# Antibody substitutions against a bacterial conjugal transfer protein

Target, a bacterial conjugal transfer protein: MFNDWFVLLKKLSKNNYSTKDIICPECGQKNIECIFVGNSTTHIGYLPIWCRSCNKGIQISRVEIPKKVNMIEFGDLEAIKNMIPSFEHIVPK

Starting antibody Fv, numbered sequentially along each chain: VH: EVQLVESGGGLIQPGGSLRLSCAASGLFFESLFQSWVRQAPGKGLEWVSVITLLETIKYADSVKGRFTISRDNSKNTLYLQMNSLRAEDTAVYYCARDTIDGRSWGQGTLVTVSS VL: DIQMTQSPSSLSASVGDRVTITCQASQDIGKFFNWYQQKPGKAPKLLIYDATTLQTGVPSRFSGSGSGTDFTFTISSLQPEDIATYYCQQGDSYEYTFGQGTRLEIK

This is the structural model for those sequences.
Amino acid sequence: MFNDWFVLLKKLSKNNYSTKDIICPECGQKNIECIFVGNSTTHIGYLPIWCRSCNKGIQISRVEIPKKVNMIEFGDLEAIKNMIPSFEHIVPK
Amino acid sequence: EVQLVESGGGLIQPGGSLRLSCAASGLFFESLFQSWVRQAPGKGLEWVSVITLLETIKYADSVKGRFTISRDNSKNTLYLQMNSLRAEDTAVYYCARDTIDGRSWGQGTLVTVSS
Amino acid sequence: DIQMTQSPSSLSASVGDRVTITCQASQDIGKFFNWYQQKPGKAPKLLIYDATTLQTGVPSRFSGSGSGTDFTFTISSLQPEDIATYYCQQGDSYEYTFGQGTRLEIK
Repeated sequence: MFNDWFVLLKKLSKNNYSTKDIICPECGQKNIECIFVGNSTTHIGYLPIWCRSCNKGIQISRVEIPKKVNMIEFGDLEAIKNMIPSFEHIVPK
Repeated sequence: EVQLVESGGGLIQPGGSLRLSCAASGLFFESLFQSWVRQAPGKGLEWVSVITLLETIKYADSVKGRFTISRDNSKNTLYLQMNSLRAEDTAVYYCARDTIDGRSWGQGTLVTVSS
Repeated sequence: DIQMTQSPSSLSASVGDRVTITCQASQDIGKFFNWYQQKPGKAPKLLIYDATTLQTGVPSRFSGSGSGTDFTFTISSLQPEDIATYYCQQGDSYEYTFGQGTRLEIK
């Protein structure tokens, strides 16, 4: 459910985007991953959030990147490919 | 659907103050970005200010020190306090919200600054 | 400051024509780029976000392309209801920057 993923995003934002103890709303496993991809100068980017177990997730197309979190630069295509899998995107109905 | 309604516009003399409000209804998601954008008569769109989910606040250079953005999340309302108004602040003021579900604009409220 | 240079400033075309509007950013903004339509007396309406993605409910004759610094907006077959001013907008920073607009009229 897309709304459940938004509630999960709110939890992440309040906990410095730590995925520890975050339960996947689709399968119930504690296997959530996320990583910011964006522009380290402007601190604007996107945020994929997915479950390693069921391979479902969401992508937030425009977000503010907090200054003290790890991120991938837009142009680093190898890092993007290696760190972010292809996952099924849950979308709003 | 998120619906945004601006209010508080009107006619004011230079040096005066106005407070604009933008009330949201039907909002299902918290806003990632909440912005004010203005359009002077016959002119293009000009960004004015933003407040973000992470509490970052930014202003256009033309309004810094005179305008203050704020919000009341319990009322789903965004505010723009406009002080020391000038003739060049005359515009229709729109609010806009970026949510995970999309972007919404209000219908605008007219501010006229004239002697 | 990211500058957006939109071309042309005005355009006159016939119903059925292909219409193209371009926008150039002063720096690489990736795909954080949108197109808006504004009809007289109305608020701006988002047509295309993330450079190429059509907003729900927007007719398929509208399209966008590009990434980085060069962006193109196309109406494949102009309709009478497409008379409006069109704006590009970058979103790669806290401050949004709009192009100056393209006023589109029917011949």

All structures and changes in binding described here are predicted, not measured.

1. Is the heavy-chain F33→E variant predicted to be a stronger or weaker binder than the parent sequence? Prediction: Neither; it is about on par. In CDR-H1, phenylalanine lies against target I44, R62, V63 and E64. Glutamate trades that packing for a salt bridge to R62, and the antibody shifts, rearranging other contacts. Gains may offset losses. Only improvements are carried forward, so the parent sequence stays.

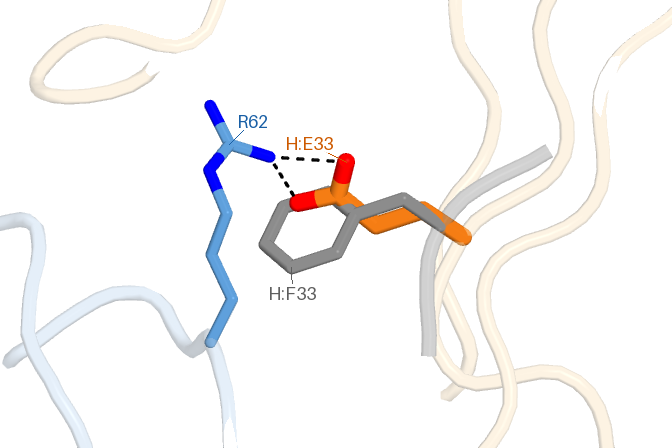
Heavy-chain F33→E beside target R62, with the old side chain gray, the new one orange and the target blue. The close-ups each come from a single predicted structure, whose polar contacts are dashed; the description keeps to bonds found in a majority of the models.

2. Is heavy-chain E30→W a gain or a loss for predicted binding? Prediction: Seemingly a large loss. This CDR-H1 glutamate touches target F6 and forms a salt bridge with target K10. Tryptophan removes the charge and adds bulk, either of which could hurt, but the variant cannot be placed reliably.

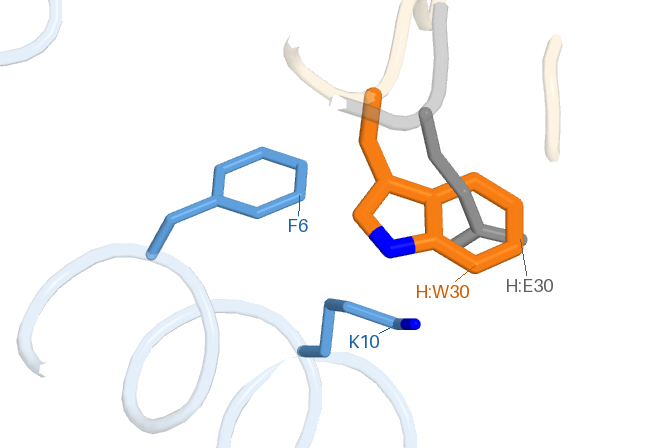
Heavy-chain E30→W with target F6 and K10.

3. Compared with the parent sequence, does heavy-chain E30→I improve modelled binding? Prediction: No, binding declines. Isoleucine is smaller than tryptophan but equally unable to pair with the charge of target K10. Its contacts are uncertain, though both results suggest that a hydrophobic side chain replaces this glutamate poorly.

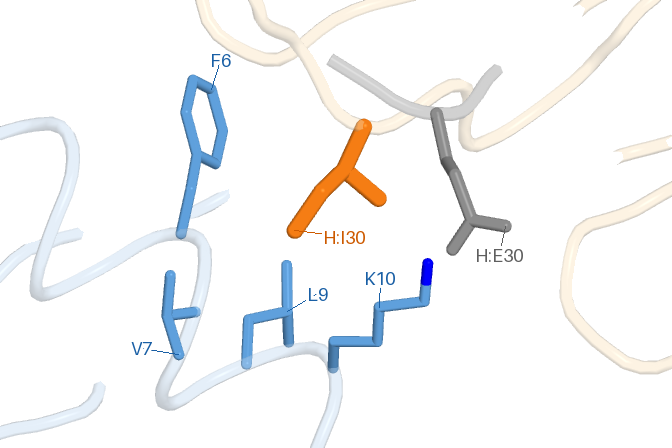
Heavy-chain E30→I with target F6, V7, L9 and K10.

4. Can the heavy-chain F29→I variant be expected to out-bind the parent sequence? Prediction: No, it ties. The CDR-H1 phenylalanine rests against F2, N3 and F6 on a target helix, while isoleucine reaches only F6. The ring's wider coverage apparently adds little.

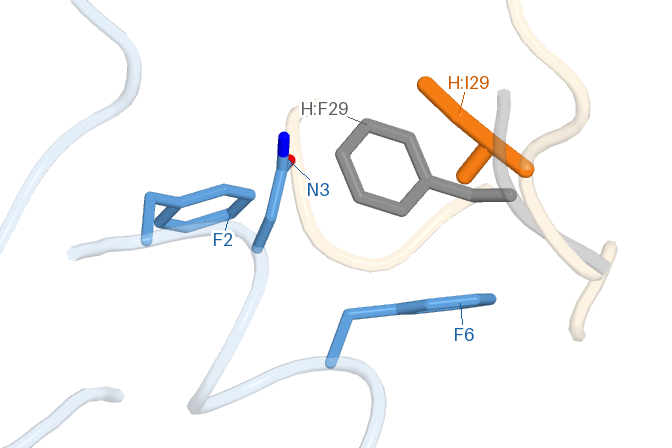
Heavy-chain F29→I with target F2, N3 and F6.

5. Does heavy-chain F29→G make predicted binding stronger or weaker? Prediction: Neither; it is about level. Glycine gives up the helix packing and only grazes target F6, while light-chain Y96 loses its hydrogen bond to target R62. Despite sitting at the interface, the side chain at this position seems dispensable.

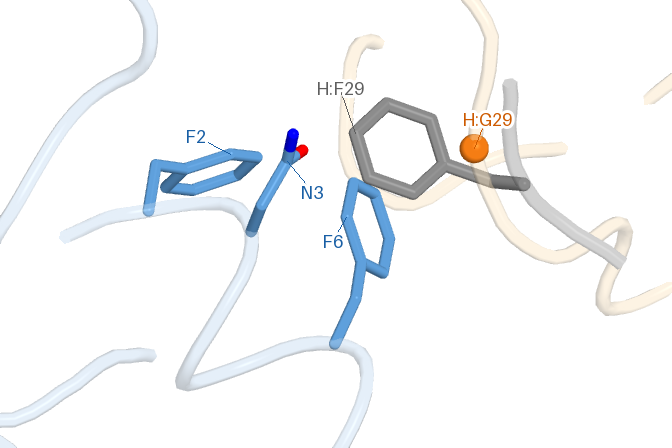
Heavy-chain F29→G with target F2, N3 and F6.

6. Is light-chain Y94→F a gain or a loss for modelled binding? Prediction: Seemingly a wash. Removing the hydroxyl costs this CDR-L3 residue its hydrogen bond to target E64. The ring still meets E64 and now also target I44, and light-chain S93 settles against target T42, which may compensate.

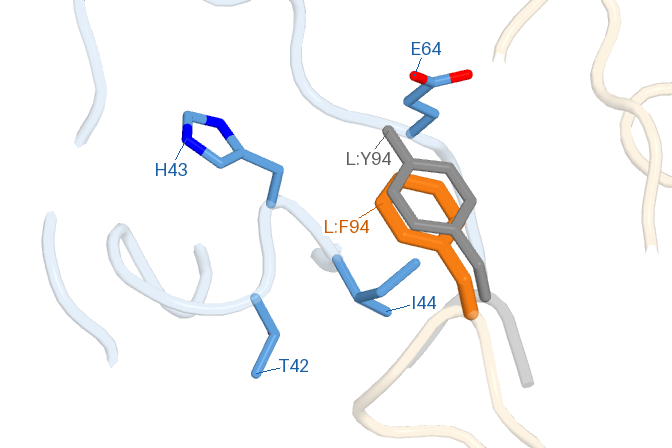
Light-chain Y94→F with target T42, H43, I44 and E64.

7. Does heavy-chain F33→N improve on the parent sequence's computed binding? Prediction: No, binding declines. Small, polar asparagine probably cannot replace the ring's broad contact with target I44, R62, V63 and E64, and it lacks the charge that glutamate offers R62. No dependable structure emerges to confirm this.

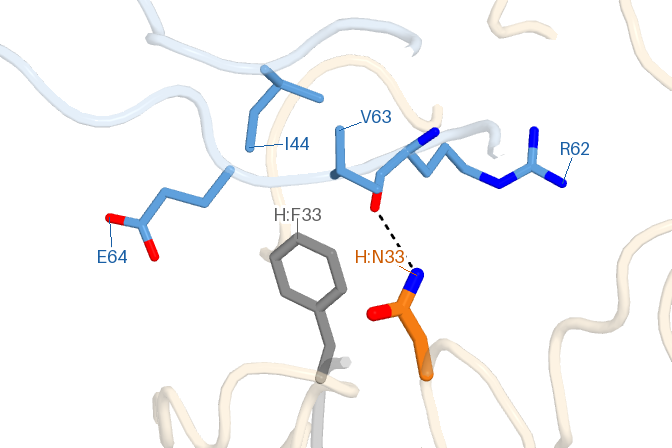
Heavy-chain F33→N with target I44, R62, V63 and E64.

8. Is the heavy-chain F33→Y variant predicted to out-bind the parent sequence? Prediction: No, it falls short. Tyrosine keeps the ring but adds a hydroxyl, which may lack room or a partner between target I44 and the R62–E64 stretch. Its actual placement is unresolved.

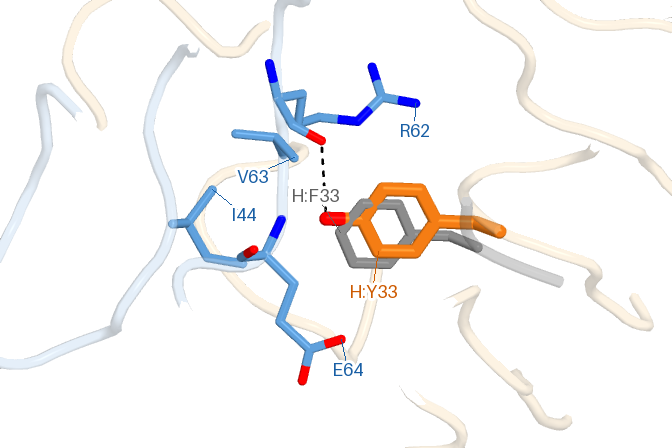
Heavy-chain F33→Y with target I44, R62, V63 and E64.

9. Is the heavy-chain T56→I variant modelled as a stronger or weaker binder? Prediction: Weaker. This CDR-H2 threonine hydrogen-bonds to target E64. Isoleucine is similarly branched but has no hydroxyl to offer a carboxylate. That is a plausible cause, although the new contacts cannot be established.

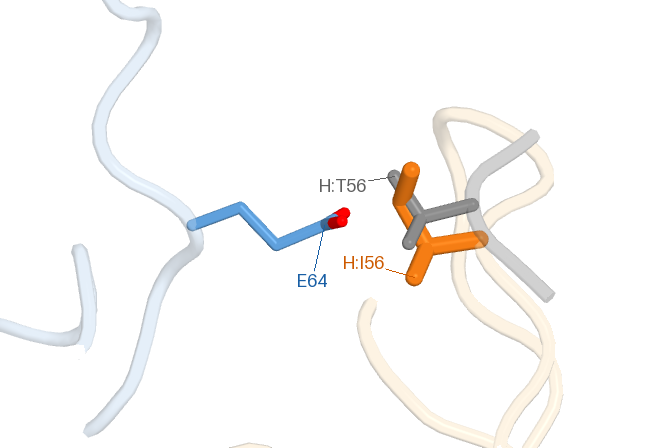
Heavy-chain T56→I with target E64.

10. Is light-chain Y96→W a gain or a loss for computed binding? Prediction: Seemingly a loss. The CDR-L3 tyrosine lies against target R62 and hydrogen-bonds to it. The larger indole may crowd that arginine, but the variant's geometry is too uncertain to tell.

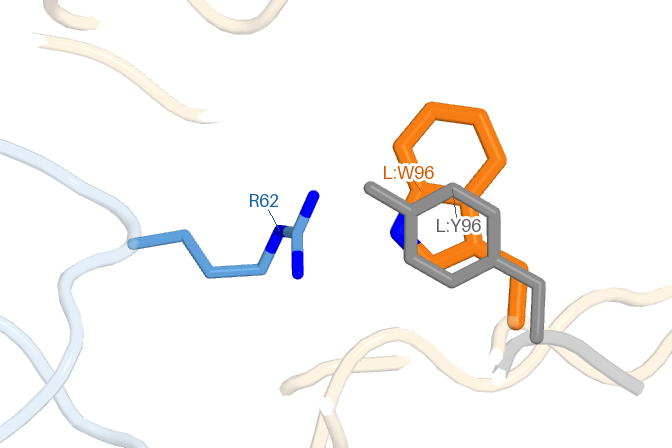
Light-chain Y96→W with target R62.

11. Compared with the parent sequence, does heavy-chain D98→K improve predicted binding? Prediction: No, binding declines sharply. Aspartate in CDR-H3 forms a salt bridge with target R62. The variant has no reliable binding orientation, but placing a positive lysine here probably turns attraction into repulsion.

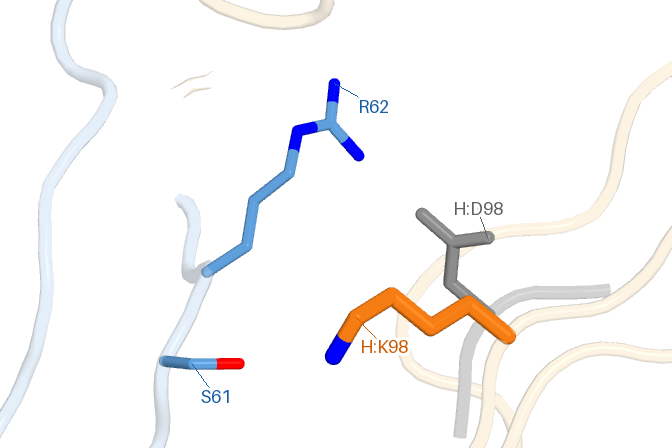
Heavy-chain D98→K with target S61 and R62.

12. Can the light-chain G30→Y variant be expected to out-bind the parent sequence? Prediction: Yes, it can. The CDR-L1 glycine makes no lasting contact, whereas tyrosine nestles against target Y46 and F74. Covering this aromatic patch likely extends the interface without sacrificing existing contacts. The variant becomes the parent sequence.

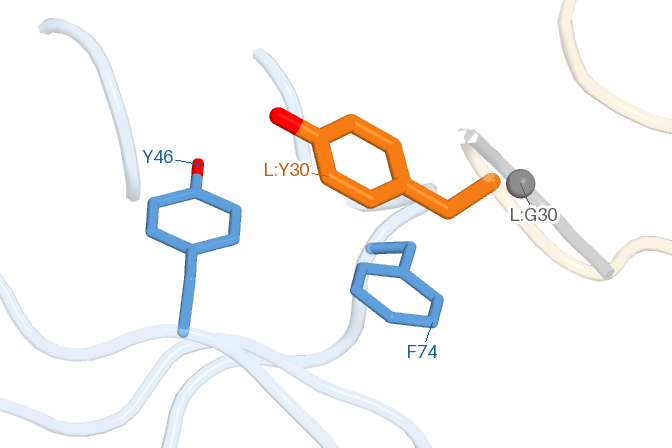
Light-chain G30→Y with target Y46 and F74.

13. Does heavy-chain I100→P make modelled binding stronger or weaker? Prediction: Stronger. Isoleucine contacts target F2, F6 and I60; proline keeps F6 and I60 and reaches L9, while heavy-chain D101 takes over at F2. Heavy-chain R103 loses its unfavorable closeness to positive target R62, and both R103 and light-chain D50 gain hydrogen bonds to target S61. Proline's constrained backbone may hold CDR-H3 in a better-fitting shape. The substitution is carried forward.

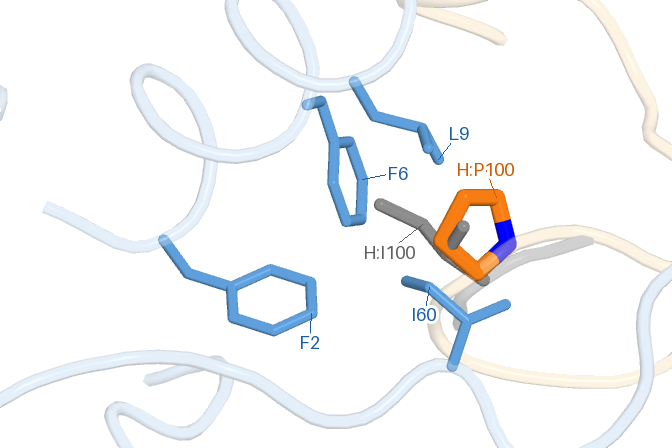
Heavy-chain I100→P with target F2, F6, L9 and I60.

14. Is light-chain D92→G a gain or a loss for predicted binding? Prediction: Seemingly a gain. The CDR-L3 aspartate touches and hydrogen-bonds to target T42. Glycine bonds to T42 through its backbone, and light-chain Y94 gains contact with target I44. Removing the side chain may let the loop settle more comfortably. This substitution joins the parent sequence.

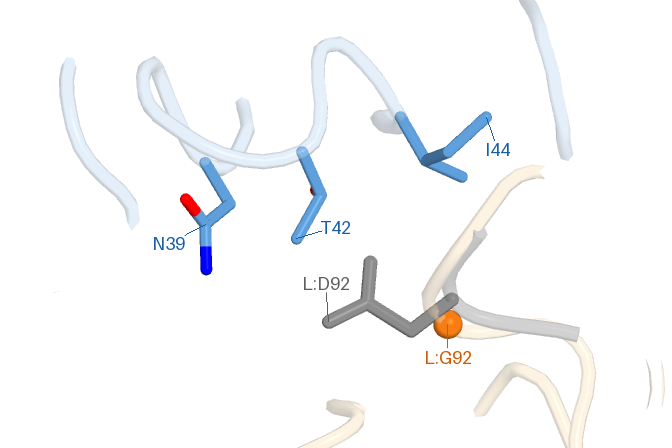
Light-chain D92→G with target N39, T42 and I44.

15. Does light-chain G91→L improve on the parent sequence's modelled binding? Prediction: No, binding is on a par. Leucine retains this CDR-L3 position's backbone hydrogen bond to target R62 and adds side-chain contact. Light-chain Y96 also re-engages R62, but light-chain S93 loses its backbone bond to it, perhaps cancelling the benefit. Glycine stays.

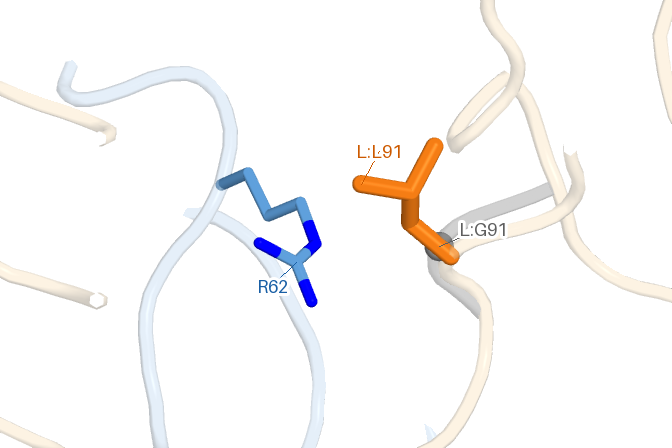
Light-chain G91→L with target R62.

16. Is the light-chain Y96→H variant predicted to out-bind the parent sequence? Prediction: No, it ties. In the current parent, tyrosine only brushes target R62; histidine hydrogen-bonds to it, and heavy-chain E30 regains target F6. However, light-chain S93 loses its bond to R62, and heavy-chain P100 and D101 lose contact with target L9 and F6, respectively. The exchange appears even, and tyrosine stays.

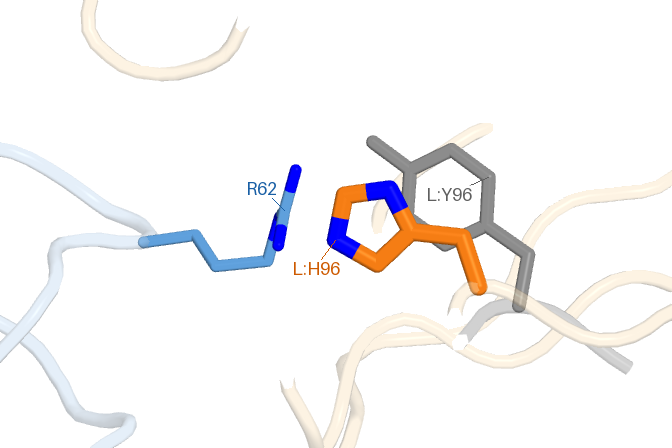
Light-chain Y96→H with target R62.

17. Is the heavy-chain F33→V variant expected to be a stronger or weaker binder? Prediction: Much weaker. Where the ring spans target I44, R62, V63 and E64, valine scarcely reaches R62. Contacts along the target helix rearrange, and heavy-chain R103 loses its bond to target S61. New packing by heavy-chain L32 against target F6 and I60 does not rescue it. Hydrophobicity without reach seems insufficient here, and phenylalanine stays.

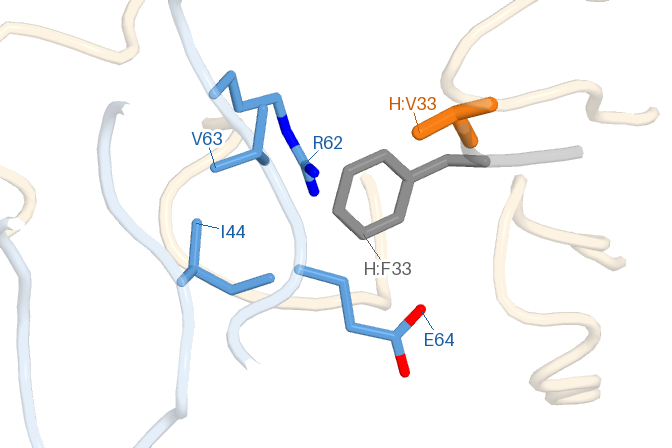
Heavy-chain F33→V with target I44, R62, V63 and E64.

The best design combines light-chain G30→Y, heavy-chain I100→P and light-chain D92→G, and is predicted to bind far better than the starting antibody.

Final sequence: VH: EVQLVESGGGLIQPGGSLRLSCAASGLFFESLFQSWVRQAPGKGLEWVSVITLLETIKYADSVKGRFTISRDNSKNTLYLQMNSLRAEDTAVYYCARDTPDGRSWGQGTLVTVSS VL: DIQMTQSPSSLSASVGDRVTITCQASQDIYKFFNWYQQKPGKAPKLLIYDATTLQTGVPSRFSGSGSGTDFTFTISSLQPEDIATYYCQQGGSYEYTFGQGTRLEIK

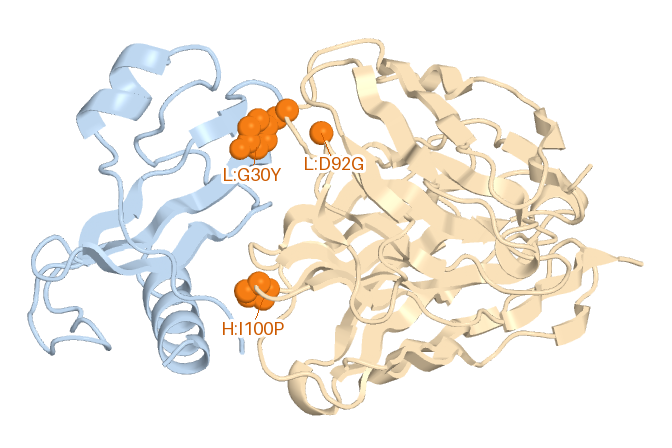
The final complex, with the target pale blue, the antibody pale orange and the side chains that differ from the start as orange spheres.

The predictions favor a binder that grips the target loop from S61 to E64. Target R62 calls for an acidic partner at heavy-chain D98, alongside backbone hydrogen bonds from light-chain G91 and S93. Target E64 suits a small hydroxyl-bearing residue such as heavy-chain T56. Heavy-chain F33 supplies a broad nonpolar ring, matched only by glutamate among the replacements tried. Near target K10, heavy-chain E30 is preferred to hydrophobic alternatives, although the final model shows packing there without the salt bridge.

Around this core, the predictions favor an aromatic ring at light-chain 30 against target Y46 and F74, proline at heavy-chain 100 against the helix, and glycine at light-chain 92. Heavy-chain 29 and light-chain 91 and 94 tolerate the changes tried, without benefit. The choices to avoid are a positive charge facing target R62, hydrophobic replacements for heavy-chain E30 or T56, tryptophan at light-chain 96, and asparagine, valine or tyrosine at heavy-chain 33.